The target was elongation factor 1-beta from Archaea.

Target sequence: MGEVIVTIKILPEDSAININQLKERVNSKLDKICKVAKMEVQEIAFGLKAVKAQVIIPDAEGEIDKVESSITGIEGVGQVDTEDMSLL

Starting binder sequence: SIEALRARIRELMRELREILRQLDEVLAGFSSREAQHFRIGASPAKQHLYILHIGLKAIGSEEALREQIRRLEDYIAMARRVLEEARRWRRRKQ

Folding the sequences together gives this model.
């Protein structure tokens, strides 16, 4: 069973959310459930920023759904989008 | 006018939201891997919709609003293509 590297963009629920605090909440959650290869803050538009995460998970049914669900439950997360998924 | 342009943008946002809702309905019957393929294809449109949902009222120039109309039209076309591809895939599985 191989692994995939997944690029996920995490958008805050509004522009008042402290993006660095959101990033730390996301990092803390993801560290418990998968390998985090990279995490950074990205400028988007209208002063809005997002967290961009790259994670490594098993290439198996349901694994990405678990990760997305875990992120969606974090305080301050408004939207979770998977942008890319590549075999390692 | 600025308000007319904002009204047009909200109309396009509703259209895009409906296309994405229809896509989610089709994908509900797919395996996780299949669904993710189509979700990745639609993700730029979904992201842009969310960004405008938060930021539309902060856009104060007609030039900027007209640019958003053009971008929304492009994202609507993209989302429609993804929806059609997903529907075609569903038909193949039946």
């Amino acid at each position: 069973m191989g692994e995939v590297i997944v690029t996920i963009k995490i958008l805050p629920e509004d522009s008042a959310i402290n993006i660095n605090q959101l990033k730390e909440r996301v990092n803390s959650k993801l560290d418990k459930i998968c390998k985090v290869a990279k995490m950074e803050v990205q400028e988007i538009a209208f002063g809005l920023k997002a967290v961009k995460a790259q994670v490594i998970i098993p290439d198996a049914e349901g694994e990405i759904d678990k990760v997305e669900s875990s992120i969606t439950g974090i305080e301050g997360v408004g939207q979770v989008d998977t942008e890319d998924m590549s075999l390692l | 006018s600025i308000e007319a342009l904002r009204a047009r943008i909200r109309e396009l946002m509703r259209e895009l939201r409906e296309i994405l809702r229809q896509l989610d309905e089709v994908l509900a019957g797919f395996s996780s891997r299949e669904a993710q393929h189509f979700r990745i294809g639609a993700s730029p449109a979904k992201q842009h919709l969310y960004i405008l949902h938060i930021g539309l009222k902060a856009i104060g120039s007609e030039e900027a609003l007209r640019e958003q109309i053009r971008r929304l039209e492009d994202y609507i076309a993209m989302a429609r293509r993804v929806l059609e591809e997903a529907r075609r895939w569903r038909r193949r599985k039946q």

All structures and effects on binding reported here were computed, and none was measured by experiment.

## Trial 1: positions 32, 50 and 54

Ser32Lys + Tyr50Glu + Ile54Leu altered the second helix of the starting binder, which served as the initial reference. On the target, Ser32 had hydrogen-bonded to Glu61 and Asp65, while Ile54 had rested on Leu48. Tyr50 had lain against the target's Leu11, Gly78 and Gln79 and hydrogen-bonded to its Pro12 backbone.

Once these mutations were made, the binder was predicted to grip the target far more loosely than the reference did. It could not be placed reliably. Exchanging an aromatic ring for a carboxylate beside the target's Leu11 was plausibly costly, but no mutation was tested alone.

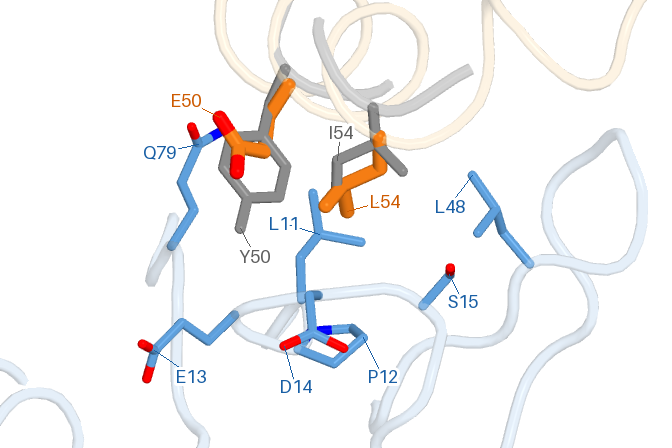
Tyr50Glu and Ile54Leu near the target's Leu11, Pro12, Leu48 and Gln79, with old side chains gray, new ones orange and target residues blue. In every panel, a dashed line is a polar contact in that particular model; some don't hold up in repeat predictions, and the text doesn't count them.

## Trial 2: positions 33, 50 and 55

Arg33His + Tyr50Ile + Gly55Tyr again replaced the tyrosine lying over the target's Leu11. Arg33 had formed a salt bridge with the target's Asp59, and Gly55 had grazed its Phe46.

Against the reference, this variant likely lost heavily on binding, and its position on the target was uncertain. Isoleucine offers neither a flat ring nor a side-chain hydrogen bond, and tyrosine in place of glycine might have crowded the interface. Either could have contributed.

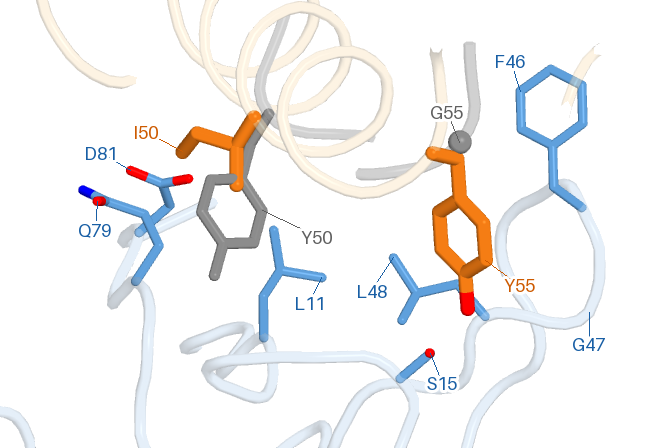
Tyr50Ile and Gly55Tyr beside the target's Leu11, Phe46, Leu48 and Gln79.

## Trial 3: positions 43, 50 and 64

Ser43Ala + Tyr50His + Ala64Thr put a smaller ring at position 50. Ser43 had only brushed the target's Thr82 and Glu83, and Ala64, in the third helix, had made no lasting contact.

According to the prediction, the variant bound better than the reference, which it replaced. His50 preserved the tyrosine's packing and its hydrogen bond to the target's Pro12 backbone, suggesting that a ring with a polar group suited this site. Ala43 and Thr64 touched the target only lightly. Elsewhere, the binder's Ile54 and Gln68 gained packing against the target's Asp14 and Phe46, respectively, while its Lys46 stopped packing against Gln79. The gain could not be assigned to any one mutation.

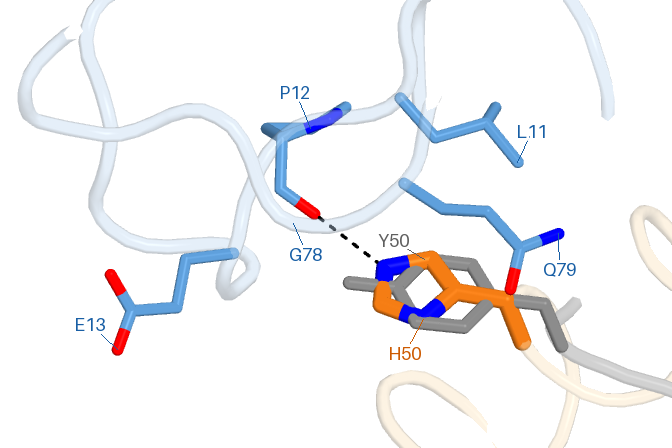
Tyr50His among the target's Leu11, Pro12, Gly78 and Gln79.

## Trial 4: position 46

Lys46Arg exchanged one basic residue for another in the second helix. The lysine had formed a salt bridge with the target's Asp81 and a hydrogen bond from its own backbone to the target's Gln79.

Introduced into the binder, Lys46Arg improved the predicted affinity, and the variant became the reference. Arginine made the same interactions, so the contacts alone did not explain the gain. Its planar guanidinium group may have paired with the carboxylate more favorably than the lysine's amine had.

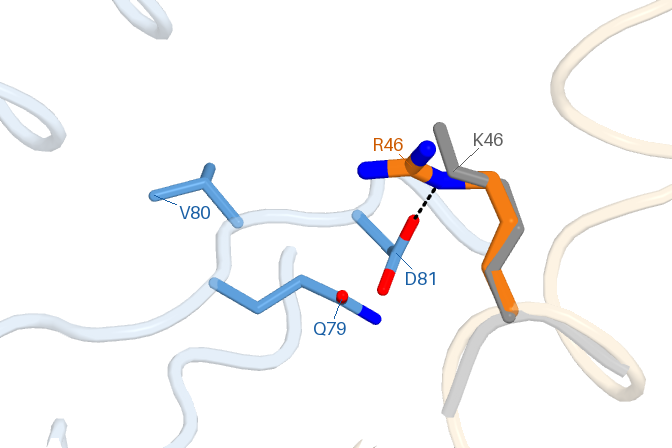
Lys46Arg facing the target's Gln79, Val80 and Asp81.

## Trial 5: position 49

Leu49Val shortened a second-helix residue that had no persistent contact with the target.

With this mutation, the binder was expected to bind about as well as before, and the reference was retained. Valine likewise stayed clear of the target, which probably explained the tolerance. The binder's Ala43 settled against the target's Asp81 without evident benefit.

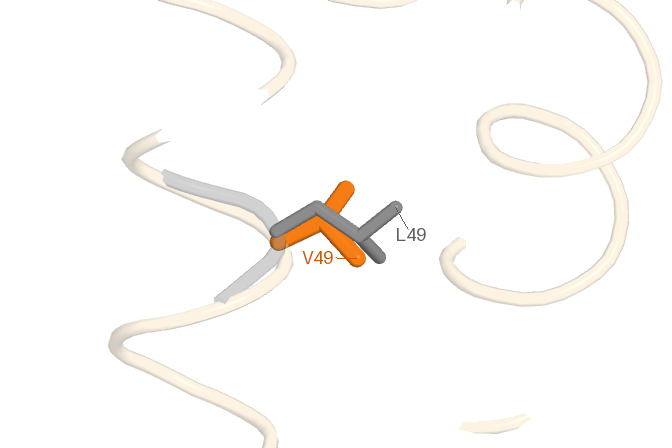
Leu49Val, with no target residue close enough to be drawn.

## Trial 6: positions 6, 33 and 53

Arg6Lys + Arg33Asn + His53Lys included only one interface residue, Arg33. In the reference it was paired with the target's Asp59 and hydrogen-bonded through its backbone to the target's Glu61.

The predicted effect on binding was essentially no change, and the mutations were not kept. Asn33 gave up the salt bridge but retained the backbone bond and packed against the target's Glu61, while neither lysine engaged the target. The salt bridge therefore appeared dispensable, perhaps because the new packing offset it.

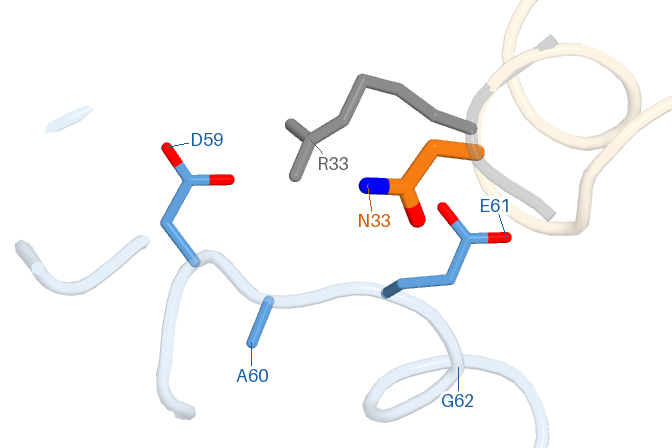
Arg33Asn at the target loop containing Asp59, Ala60, Glu61 and Gly62.

## Trial 7: positions 33, 37 and 90

Arg33Asn + His37Tyr + Arg90Tyr again removed the partner of the target's Asp59, together with two residues that had made no stable target contact.

Once these mutations were made, the modelled grip was about as tight as that of the reference, which stayed in place. Asn33 behaved as before, and neither tyrosine found a partner. This supported the inference that position 33 did not require a positive charge.

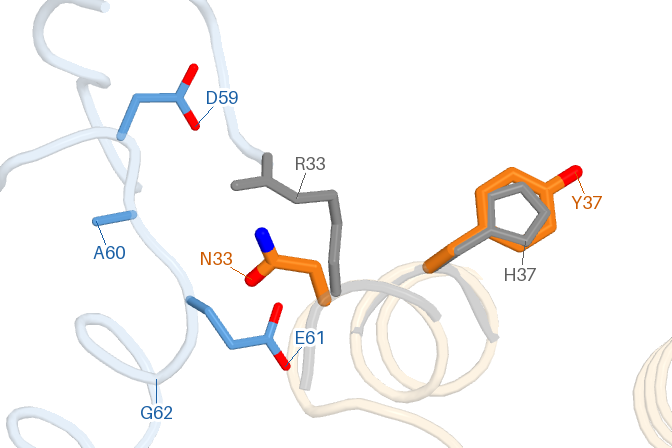
Arg33Asn and His37Tyr, shown with the target's Asp59, Ala60, Glu61 and Gly62.

## Trial 8: positions 30, 33 and 55

Phe30Leu + Arg33Asn + Gly55Ala combined the same replacement opposite the target's Asp59 with two others. Phe30, in a loop, had not held any contact with the target, and Gly55 had lightly touched the target's Leu48.

Against the reference, this combination likely lost on binding. Asn33 still bonded to the target's Glu61. The binder's Ala55 and Thr64 now packed against the target's Phe46, but its Leu52 no longer did, and its Gln47 left the target's Leu11. Since Arg33Asn had been tolerated twice, the other mutations were the likelier causes: the added methyl group may have displaced the helix, or Phe30 may have supported the binder's fold.

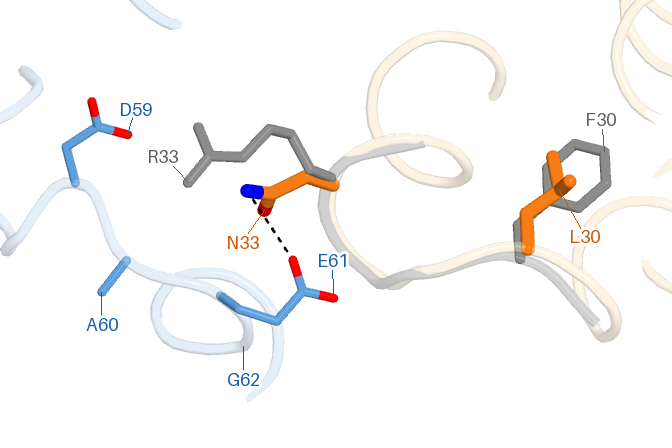
Arg33Asn and Phe30Leu, shown with the target loop from Asp59 to Gly62.

## Trial 9: positions 39, 46 and 51

Arg39Lys + Arg46Ile + Ile51Met lay within the second helix. On the target, Arg39 had skimmed Asp65, Arg46 had engaged Gln79 and Asp81, and Ile51 had nestled against Ile44 and Phe46.

According to the prediction, the variant bound far worse than the reference, and no dependable complex emerged. Isoleucine could not form the salt bridge to the target's Asp81, a plausible cause, although disturbed packing at position 51 could not be excluded.

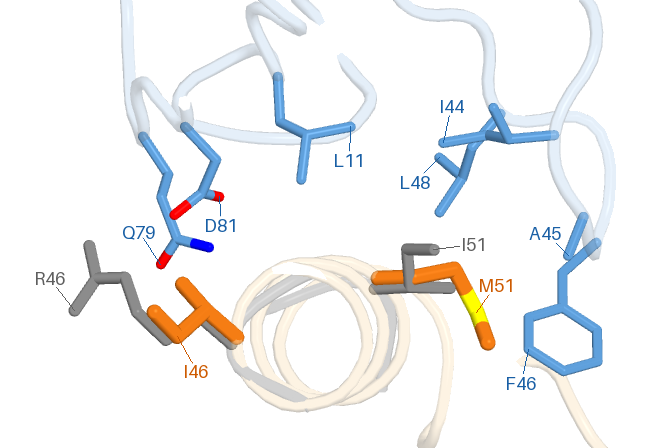
Arg46Ile and Ile51Met, laid onto the earlier design's pose, near the target's Ile44, Phe46, Gln79 and Asp81.

## Trial 10: position 24

Asp24Glu lengthened an acidic side chain in the first helix that had not engaged the target.

Introduced into the binder, it conserved the predicted affinity and was not carried forward. Glu24 also remained outside the interface, where a change that preserved charge presumably mattered little.

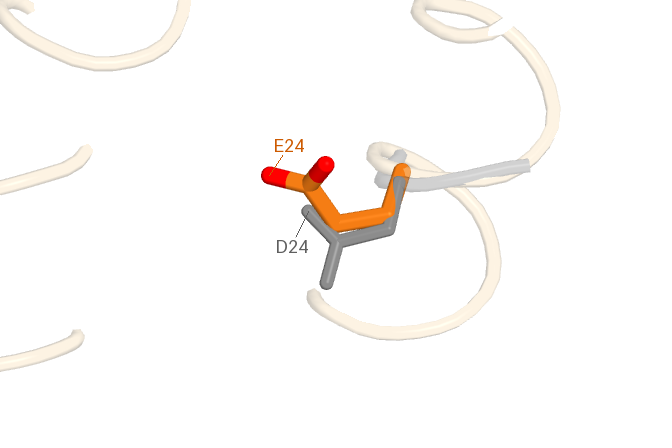
Asp24Glu, with no target residue near enough to appear.

## Trial 11: position 46

Arg46Glu reversed the charge of the residue that had bonded to the target's Gln79 and Asp81.

With this mutation, the binder was expected to bind much more weakly than the reference. Glu46 made only glancing contact with its former partners, and the binder's Gln47 lost its hold on the target's Leu11. An attraction to the target's Asp81 had probably become a repulsion, which new packing by the binder's Ala43 and Ile51 did not offset.

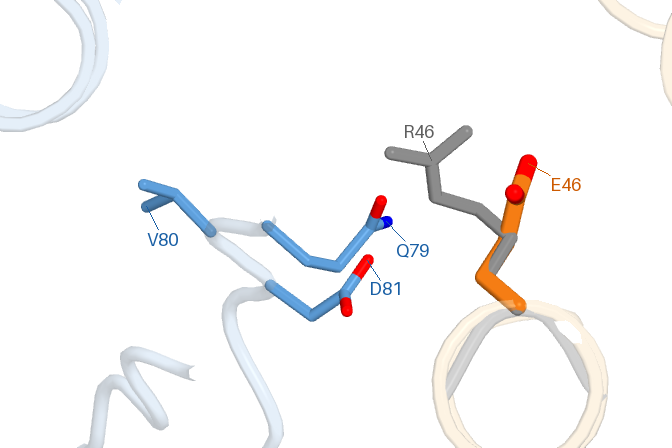
Arg46Glu opposite the target's Gln79, Val80 and Asp81.

## Trial 12: position 47

Gln47Asn removed one methylene group from a second-helix side chain. The glutamine had packed against the target's Lys9, Leu11 and Asp81 and hydrogen-bonded to its Glu83.

The predicted effect on binding was a large loss relative to the reference. Asn47 kept the hydrogen bond but none of the packing. The amide alone thus seemed insufficient without the length to lie against the target's strands.

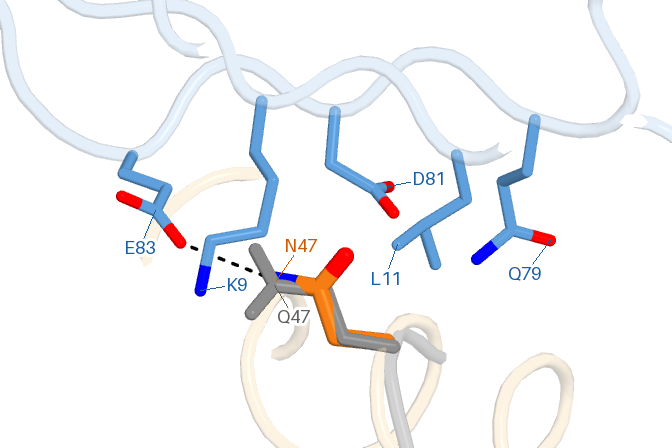
Gln47Asn among the target's Lys9, Leu11, Asp81 and Glu83.

## Trial 13: positions 33, 52 and 59

In Arg33Ile + Leu52Glu + Ile59Leu, the arginine had bonded to the target's Asp59 and Glu61. Leu52 and the loop residue Ile59 had both leaned on the target's Phe46.

Once these mutations were made, the binder was predicted to hold the target far more loosely than the reference did. Ile33 merely brushed the target's Ala60 and Glu61, and neither Glu52 nor Leu59 maintained contact. Stripping nonpolar cover from the target's Phe46 was a likely cause, though inseparable from the losses at position 33.

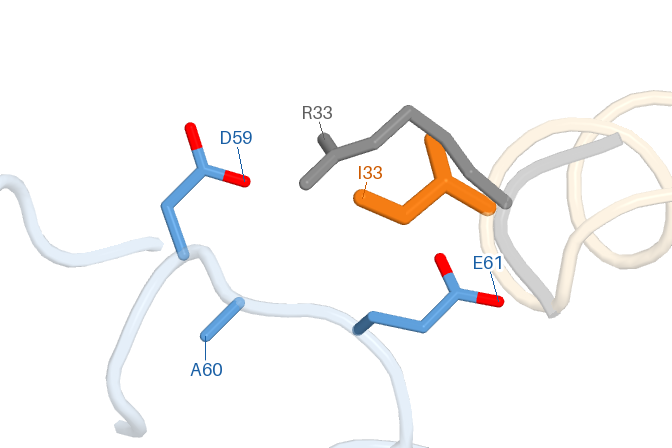
Arg33Ile beside the target's Asp59, Ala60 and Glu61.

## Trial 14: position 47

Gln47Arg placed a longer, charged side chain where glutamine had touched the target's Lys9, Leu11, Asp81 and Glu83.

Against the reference, it likely lost on binding, though less severely than Gln47Asn. Arg47 still packed on the target's Leu11 and formed a salt bridge with its Glu83, but brought a positive charge close to its Lys9. That repulsion, with the reduced packing, probably outweighed the new ion pair.

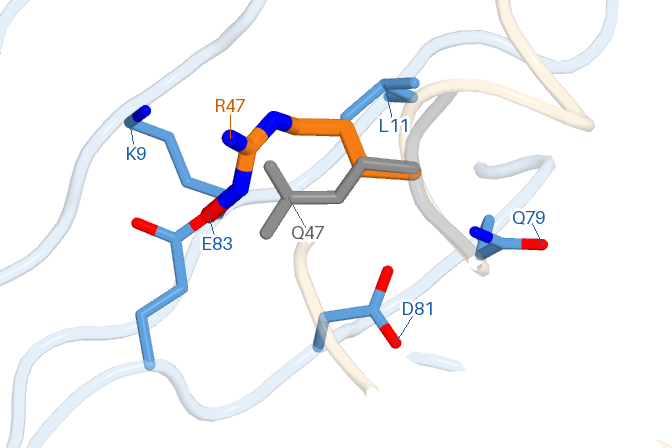
Gln47Arg near the target's Lys9, Leu11 and Glu83.

## Trial 15: position 47

Gln47Tyr substituted an aromatic ring for the glutamine that had lain across the target's Lys9, Leu11 and Asp81 and bonded to its Glu83.

According to the prediction, this variant bound far worse than the reference. Tyr47 hydrogen-bonded to the target's Lys9 and packed against its Lys9, Leu11 and Ile44, but abandoned Asp81 and Glu83. The binder's Ile40 also lost contact with the target's Glu83 and Asp84, suggesting that the bulky ring had eased the helix away from that strand.

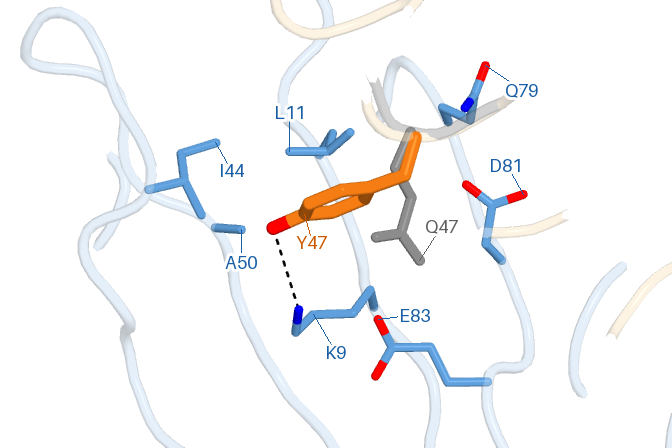
Gln47Tyr with the target's Lys9, Leu11, Ile44, Asp81 and Glu83.

## Trial 16: position 46

Arg46Leu put a branched, nonpolar residue in place of the arginine bonded to the target's Gln79 and Asp81.

Introduced into the binder, it severely compromised the predicted affinity relative to the reference, leaving no trustworthy binding orientation. Leucine brought no opposing charge, so losing the salt bridge was apparently damaging even without repulsion.

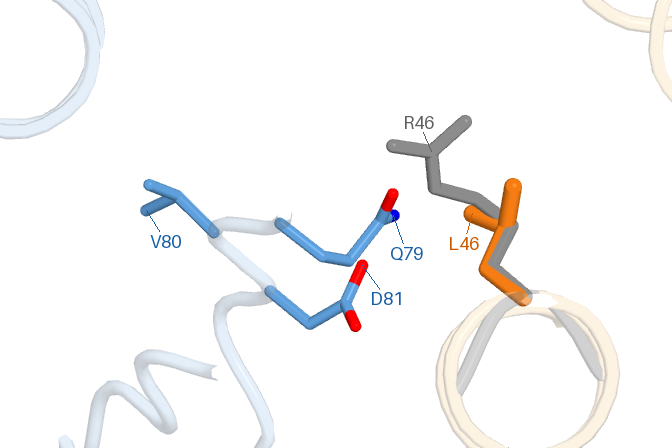
Arg46Leu next to the target's Gln79, Val80 and Asp81.

## Trial 17: positions 39, 46 and 52

Arg39Glu + Arg46Leu + Leu52Met again removed the partner of the target's Asp81. Arg39 had made marginal contact with the target's Asp65, and Leu52 had packed against its Phe46.

With these mutations, the binder was expected to bind far worse than the reference, and its placement was again unresolved. Arg46Leu alone had produced such a loss, so little could be inferred about the other two.

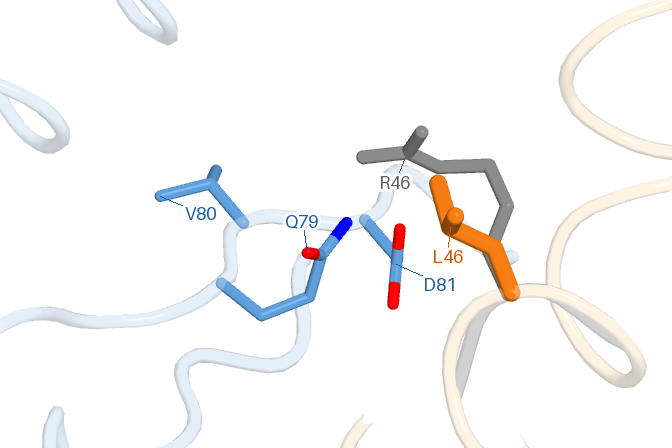
Arg46Leu in the triple variant, with the target's Gln79, Val80 and Asp81.

## Trial 18: position 46

Arg46Met replaced the arginine that had engaged the target's Gln79 and Asp81 with a long, flexible but uncharged residue.

The predicted effect on binding was a large loss against the reference. Met46 packed against the target's Asp81, but the salt bridge and backbone hydrogen bond were gone, and the binder's Gln47 slipped off the target's Leu11. Length evidently could not substitute for positive charge.

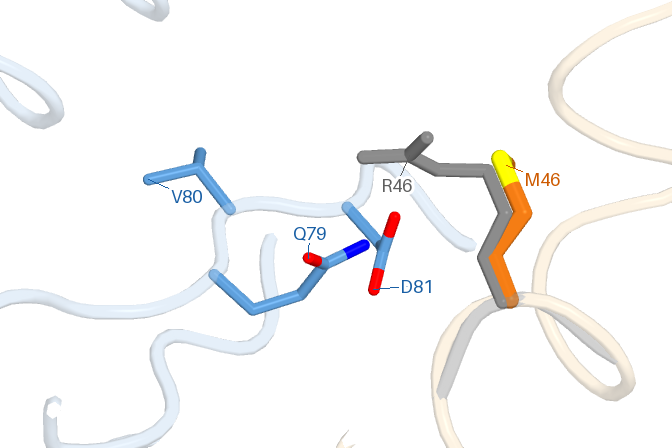
Arg46Met alongside the target's Gln79, Val80 and Asp81.

## The resulting design and the target's preferences

The best design was that of trial 4, carrying Ser43Ala + Lys46Arg + Tyr50His + Ala64Thr. It was predicted to bind far better than the starting binder, through a confidently modelled interface.

Final binder sequence: SIEALRARIRELMRELREILRQLDEVLAGFSSREAQHFRIGAAPARQHLHILHIGLKAIGSEETLREQIRRLEDYIAMARRVLEEARRWRRRKQ

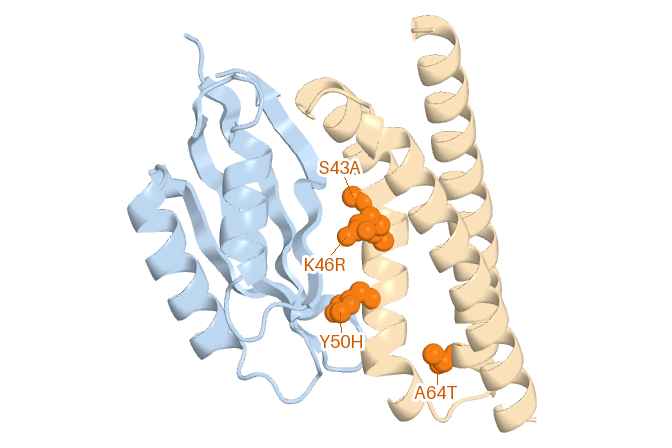
The whole final complex, with the target pale blue, the binder pale orange and side chains that differ from the start as orange spheres.

The predictions favored a binder whose second helix lay against the target's strands, with the clearest requirements at positions 46 and 47. Position 46 needed a positive charge facing the target's Asp81, preferably arginine, and acidic or nonpolar replacements fared poorly. Position 47 favored glutamine, which could pack on the target's Lys9 and Leu11 and bond to its Glu83, over shorter, bulkier or positively charged alternatives.

Evidence from combined mutations was less direct. It favored histidine or tyrosine at position 50, covering the target's Leu11 and bonding to its Pro12 backbone, and retention of the binder's nonpolar Ile51, Leu52 and Ile59 around the target's Phe46, with glycine left at 55. The binder's Ser32, Gln36 and Ile40 held the other end of the interface but were never varied alone. Position 33 accepted asparagine as well as arginine, and changes away from the interface generally brought no predicted gain.